Reading substitutions in a nanobody against a TonB C-terminal domain-containing protein

The target is a TonB C-terminal domain-containing protein from Myxococcota: MKKTALLTASLALASLVGCAYRSPEMYRDDTTKVLETKQNDIRACYDDVLKGTPGAGGTVTVKFEIETENGKIQNVIVDKPSSTAPDAVGECVKKNIEGLAINPPDKRLGQATYVYQFSVPASPGAAPKS

The starting nanobody, numbered sequentially rather than by an antibody scheme: QVQLVESGGGLVQPGGSLRLSCAASGFTFSDVFMTWVRQAPGKGPEWIAVILGNHARFRTDSTKGRFTISRDNAKNTLYLQMTSLKPEDTALYYCAKQPKHGPLDDGDYRGPGTQVTVSS

A model of the two together, with the target as the first chain:
């Protein structure tokens, strides 16, 4: 009933875009596309942190929800136990992805876990500590 | 086998309090999103709060100041402490284990739920 019957009802509710009823895989794929729109902004933010803290690499694990009515990413949490990068790098990710939206919104509240990997290039500009 | 079993519901007067428990087994409890979801008569399901490791978030302001979500990883138990209960809180309350990605509905697994009825 809920898998397919709502497509016609979504048109009746629409401003310009109806609601979706995504599989877990579709939810992941659409969310990934939205996050990718901020790749350059996140990179730029990380590069600024790296200027002040050479060697500030590592991972950032973020977990968040995706709202049903507007498709917005919200309640972004940097999961510190599974993150190895400094807090400032985690804030780069959080500030750039919070408020992004999937389109169309889904009928069901979504959730996600993503890991960002930040590495310090071995060659350019920064000497390894030794 | 994944199992989730809720308890602690019942009939309570407006302004009262209840503590719901969700006993979990069959998975690594500490590694997953856990949610409390409620479904009122004639309404769709409404998730109330999600807990991610040791971090908790509430979906709406209407429950944020009255309810507290917590977990005890040593006991594999999720809790919802409810205070200042109102008639609109009347619903079936259940916990759900969520996958790492996808919609927050029944998740991978949910319990059968525990009924909370707020009525004078």
């Amino acid at each position: 009933m809920k898998k397919t019957a709502l497509l016609t009802a979504s048109l009746a509710l629409a401003s310009l875009v109806g609601c979706a009823y995504r599989s877990p895989e579709m939810y992941r794929d659409d969310t990934t596309k939205v996050l990718e729109t901020k790749q350059n902004d996140i990179r730029a933010c990380y590069d600024d942190v790296l200027k002040g803290t050479p060697g500030a690499g590592g991972t950032v694990t973020v977990k968040f929800e995706i709202e049903t009515e507007n498709g917005k990413i919200q309640n972004v949490i940097v999961d510190k136990p599974s993150s190895t990068a400094p807090d400032a790098v985690g804030e780069c990710v959080k500030k750039n992805i919070e408020g992004l939206a999937i389109n169309p919104p889904d009928k069901r509240l979504g959730q996600a876990t993503y890991v960002y990997q930040f590495s310090v290039p071995a060659s350019p500009g920064a000497a390894p500590k030794s | 086998q994944v199992q989730l079993v809720e308890s602690g519901g019942g009939l309570v007067q407006p302004g009262g309090s209840l503590r719901l428990s969700c006993a979990a087994s069959g998975f690594t409890f500490s590694d997953v999103f856990m949610t409390w979801v409620r479904q009122a008569p004639g309404k769709g399901p409404e998730w109330i709060a999600v807990i991610l490791g040791n971090h908790a978030r509430f979906r709406t302001d209407s429950t944020k100041g009255r309810f507290t979500i917590s977990r005890d990883n040593a006991k594999n138990t999720l809790y919802l402490q409810m205070t200042s209960l109102k008639p609109e809180d009347t619903a079936l309350y259940y916990c759900a284990k969520q996958p790492k990605h996808g919609p927050l509905d029944d998740g991978d697994y949910r319990g059968p739920g525990t009924q909370v009825t707020v009525s004078s």

All structures and outcomes here are computed predictions, untested by experiment.

Step 1 makes R57E in CDR2. The start has no reliable docked position, so Arg57's partners are unknown. How would you characterise the impact on the bound state?

Result: It is predicted to be destabilised. The charge-reversed variant cannot be placed reliably either, so contacts offer no explanation.

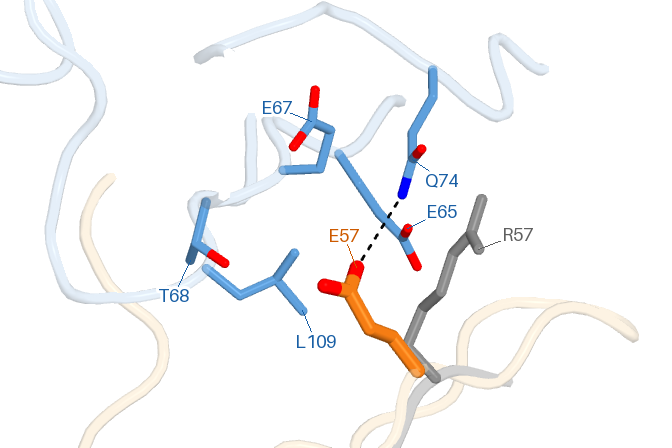
R57E, with the old side chain gray, the new one orange, and target residues including Glu65 and Glu67 blue. Throughout, dashed lines are the polar contacts of just the one model drawn; only those that persist from model to model count as bonds in the text.

Step 2 pairs H55W in CDR2 with H101Q in CDR3, replacing histidines with unknown partners. Is this variant better than the start, worse, or the same?

Result: Worse, by prediction. Its placement remains uncertain, and neither substitution can be singled out.

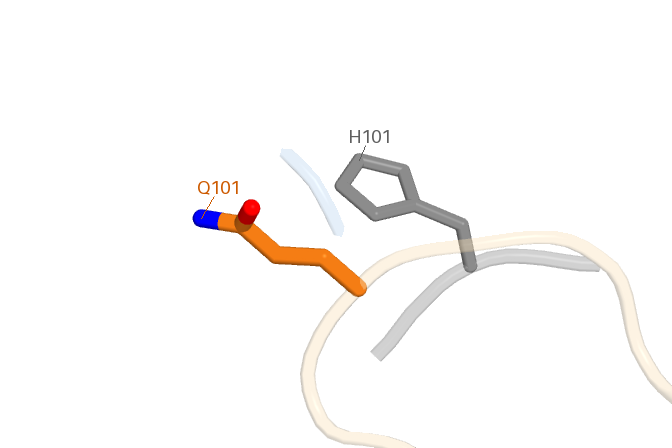
H101Q, with no target residue near enough to draw.

Step 3 puts K100P and L104P into the starting CDR3, again with no contacts to go on. Is the pair deleterious to binding?

Result: No, it is predicted to be advantageous, and this becomes the best design so far. The binder now docks in a defined way, with Pro104 against target Leu109 and Gln111, and Pro100 just grazing target Gln111 to Thr113. Proline restricts the backbone, so either or both may steady the loop.

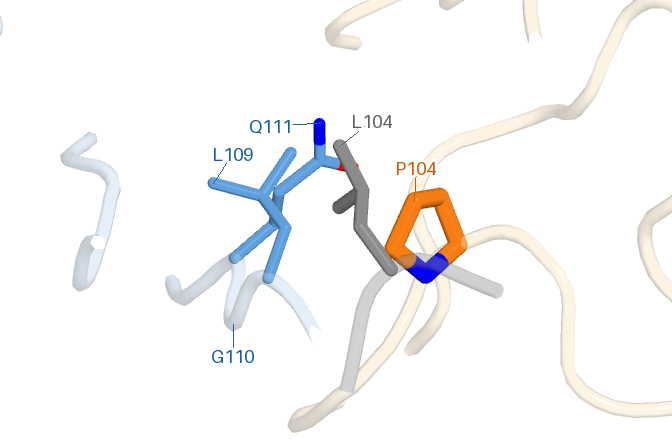
L104P beside target Leu109, Gly110 and Gln111.

Step 4 makes L52G and G53N in CDR2. Leu52 rests against target Lys63 and Ile77, while Gly53 has no lasting contact. If built, would this variant beat the best design so far?

Result: Probably not; it is expected to fall far short. Docking becomes uncertain, perhaps because leucine's packing or Gly53's flexibility matters in this design.

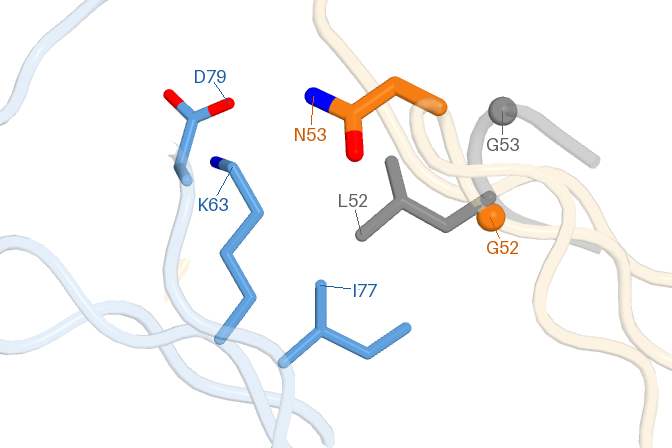
L52G and G53N near target Lys63, Ile77 and Asp79.

Step 5 combines L52G with P103L, removing the same leucine and a CDR3 proline that lies against target Tyr27 and Arg108. Is binding preserved, improved, or reduced?

Result: Predicted binding is greatly reduced. No dependable arrangement emerges. L52G is common to this loss and the last, though the proline ring may also be missed.

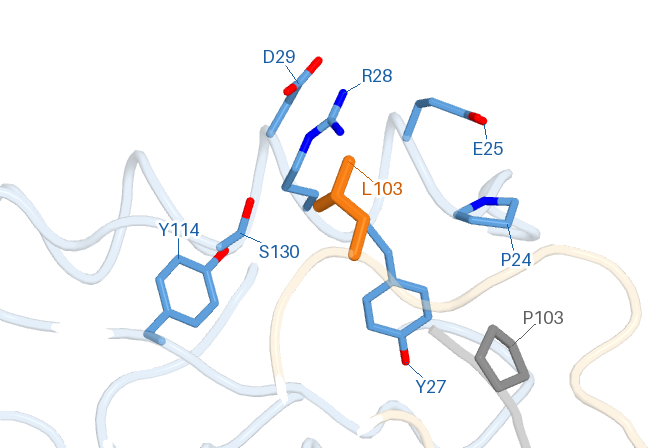
P103L near target Pro24, Tyr27 and Arg28.

Step 6 makes L52G alone, deleting the side chain that meets target Lys63 and Ile77. How does its predicted affinity compare with that of the best design so far?

Result: It falls far short. This substitution is enough to unsettle the docking, suggesting that the step 3 design, which is retained, depends on leucine's packing.

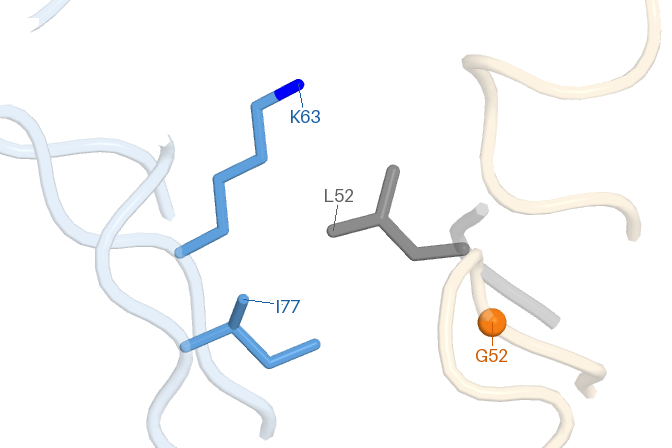
L52G beside target Lys63 and Ile77.

Step 7 makes T35D in CDR1 and H101G in CDR3. Thr35 hydrogen-bonds to target Gln111, while His101 touches target Arg28 and hydrogen-bonds to target Ser130. What is the impact on the bound state?

Result: It is strongly destabilised in the model. The variant has no trustworthy placement. The added charge, the missing ring or a looser loop could each be responsible.

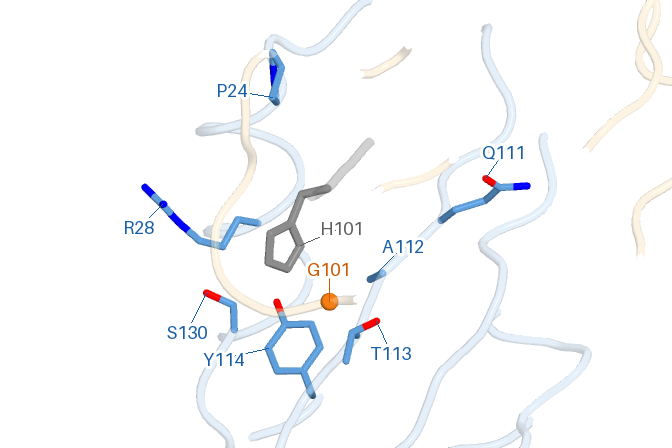
H101G near target Arg28, Tyr114 and Ser130.

Step 8 joins L52G with P104V. Leu52 contacts target Lys63 and Ile77, and Pro104 contacts target Leu109 and Gln111. Is this variant better than the best design so far, worse, or the same?

Result: Far better, by prediction, and both substitutions carry forward. Val104 keeps proline's packing partners and adds a backbone-to-backbone hydrogen bond with target Leu109. The backbones of binder Gly52 and Ser30 bond to target Lys63, and binder Asp31 gains bonds to target Ser82 and Thr113. Meanwhile, binder Thr35 and Gln98 lose their bonds to target Gln111 and Thr113, respectively, and binder Arg57 leaves target Asn75.

Only P104V separates this variant from step 6, so valine makes the difference when Gly52 is present. It has the backbone NH that proline lacks, which may anchor CDR3 and let the binder settle in a way that suits glycine.

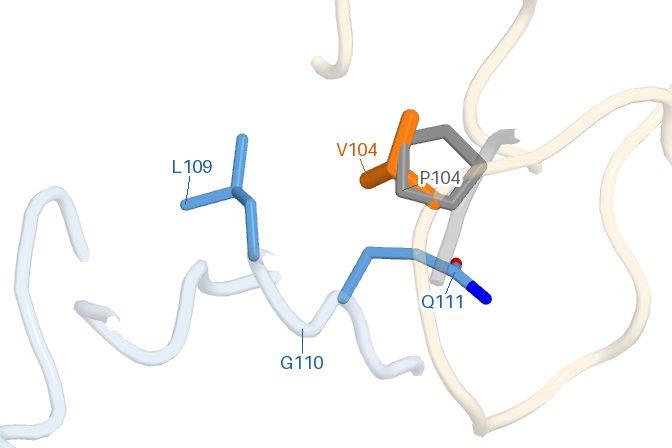
P104V beside target Leu109, Gly110 and Gln111.

Step 9 makes F33L and G52Q. Phe33, in CDR1, lies across target Lys63, Phe64, Glu65 and Gln111, and Gly52's backbone bonds to the same lysine. Is the pair deleterious to binding?

Result: Yes, severely so in the prediction. A clear docked position is lost. Leucine may cover this surface less well than a flat ring, or glutamine may crowd the backbone's close approach.

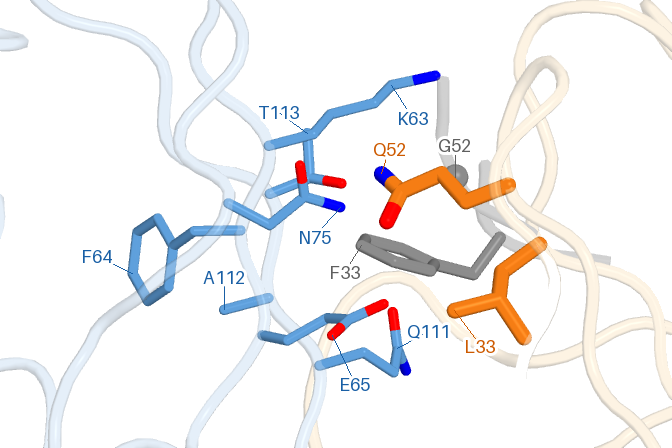
F33L and G52Q near target Lys63, Phe64, Glu65 and Gln111.

Step 10 makes D31G and V104P. Asp31, in CDR1, bonds to target Ser82 and Thr113 but sits near target Asp79. Val104 bonds to target Leu109 and also touches target Gln111. If built, would this variant beat the best design so far?

Result: Probably not; it is expected to fall far short. Gly31 only brushes target Lys63, and Pro104 touches target Leu109 without the hydrogen bond. Binder Gly52 loses its bond to target Lys63, as does binder His55 with target Glu65 and Asn75. Restoring the Gly52 and Pro104 pairing of step 6 is a likely cause, though D31G may contribute.

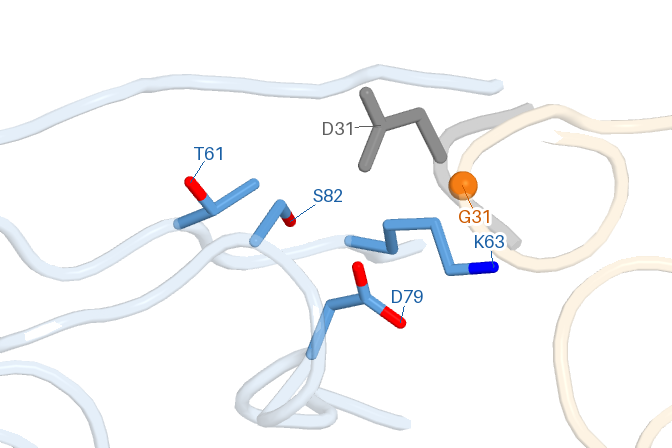
D31G near target Lys63, Asp79 and Ser82.

Step 11 makes P99L and P103Q in CDR3. Pro99's backbone bonds to target Gln111, and Pro103 nestles against target Pro24, Tyr27 and Arg108. Is binding preserved, improved, or reduced?

Result: Modelled binding is sharply reduced. The new contacts cannot be read reliably. Removing both rings may relax the loop, and polar glutamine may suit the target's proline and tyrosine surface poorly.

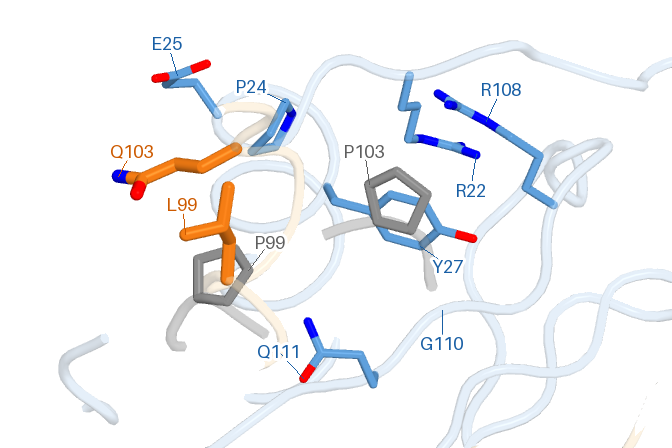
P99L and P103Q near target Pro24, Tyr27, Arg108 and Gln111.

Step 12 makes D31N. Asp31 hydrogen-bonds to target Ser82 and, through its backbone, to target Thr113, with target Asp79 nearby. How does the variant's predicted affinity compare with that of the best design so far?

Result: It outperforms that design and replaces it. Asn31 keeps the backbone bond to target Thr113 but loses the bond to target Ser82. Asparagine is similar in size to aspartate but neutral, so relief from repulsion by target Asp79 probably outweighs that loss.

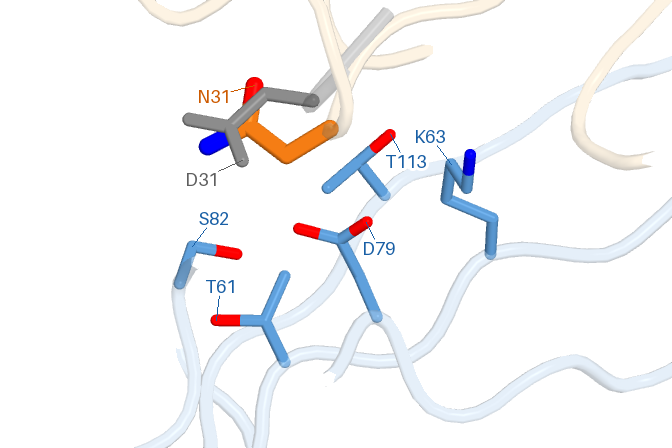
D31N near target Asp79, Ser82 and Thr113.

Step 13 makes S30E in CDR1 and P100W in CDR3. Ser30 bonds to target Lys63 and Asp79 and touches target Pro81, while Pro100 pairs its backbone with that of target Thr113. How is the bound state affected?

Result: It is predicted to be greatly destabilised. The binder no longer docks convincingly. Glutamate may bring back repulsion near target Asp79, and bulky tryptophan may disturb the backbone pairing.

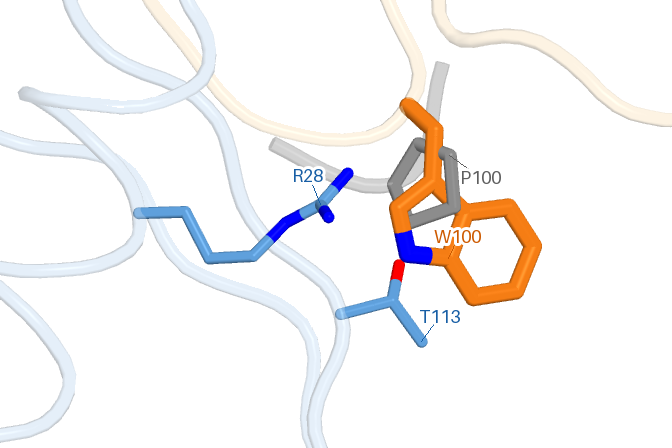
P100W near target Arg28 and Thr113.

Step 14 makes H55D and V104Y. His55 hydrogen-bonds to target Glu65 and Asn75, and Val104 sits against target Leu109 and Gln111. Is this variant better than the best design so far, worse, or the same?

Result: Far worse, as computed. With its placement unresolved, the reasons are tentative: aspartate may repel target Glu65, or tyrosine may be too large for valine's space.

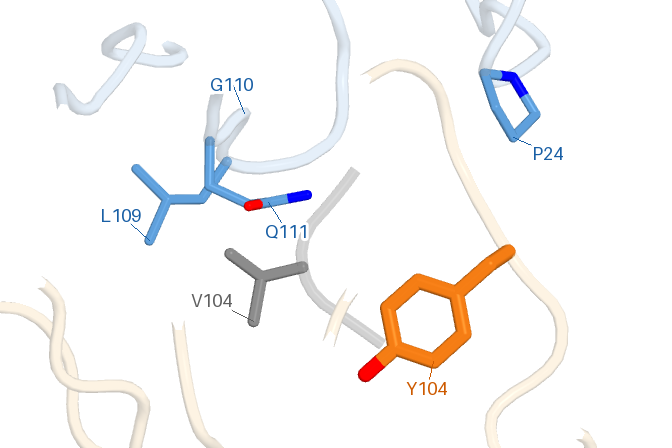
V104Y near target Pro24, Leu109 and Gln111.

Step 15 makes P99H and P103E, replacing the proline that bonds to target Gln111 and the one resting on target Pro24, Tyr27 and Arg108. Is the pair deleterious to binding?

Result: Yes, it is predicted to be highly deleterious. No settled arrangement is found. As in step 11, lost loop rigidity or ring packing is plausible, but the two positions cannot be separated.

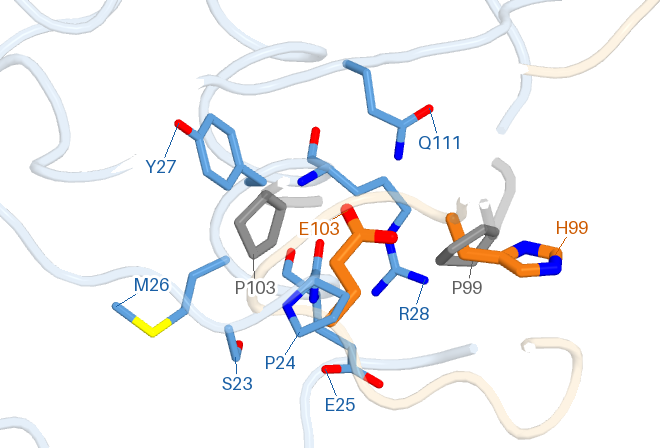
P99H and P103E near target Pro24, Glu25, Tyr27 and Gln111.

The best design overall comes from step 12. It carries D31N, L52G, K100P and L104V relative to the start and is predicted to bind far better: QVQLVESGGGLVQPGGSLRLSCAASGFTFSNVFMTWVRQAPGKGPEWIAVIGGNHARFRTDSTKGRFTISRDNAKNTLYLQMTSLKPEDTALYYCAKQPPHGPVDDGDYRGPGTQVTVSS

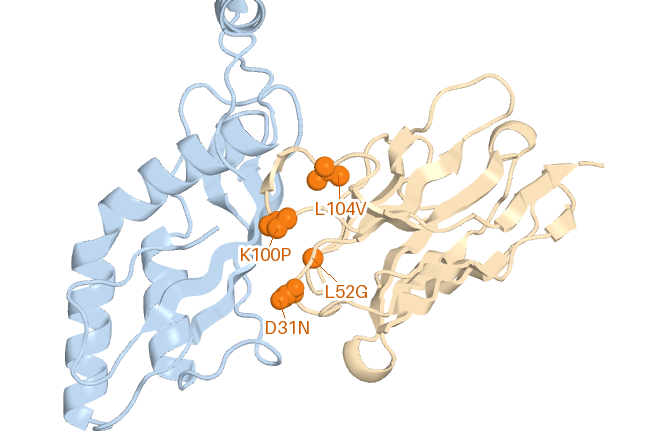
The final complex, with the target pale blue, the binder pale orange and side chains that differ from the start as orange spheres.

The predictions favour a binder whose CDR3 backbone hydrogen-bonds along target Leu109, Gln111 and Thr113, here through Pro99, Pro100, Gly102 and Val104. Binder position 104 does best with a compact hydrophobic residue that has a backbone NH, and Gly52 succeeds only alongside that valine. Near target Asp79, the binder's small, neutral, polar Ser30 and Asn31 are favoured.

The modelled interface also draws packing from the rings of binder Phe33, His101 and Pro103. Binder His55 bonds to target Glu65 and Asn75, and the positive binder Arg57 forms salt bridges with target Glu65 and Glu67. The predictions disfavour acidic residues facing the target's acidic patches, large replacements at binder positions 100 and 104, and removal of the prolines at 99 and 103, although much of that evidence comes from paired substitutions.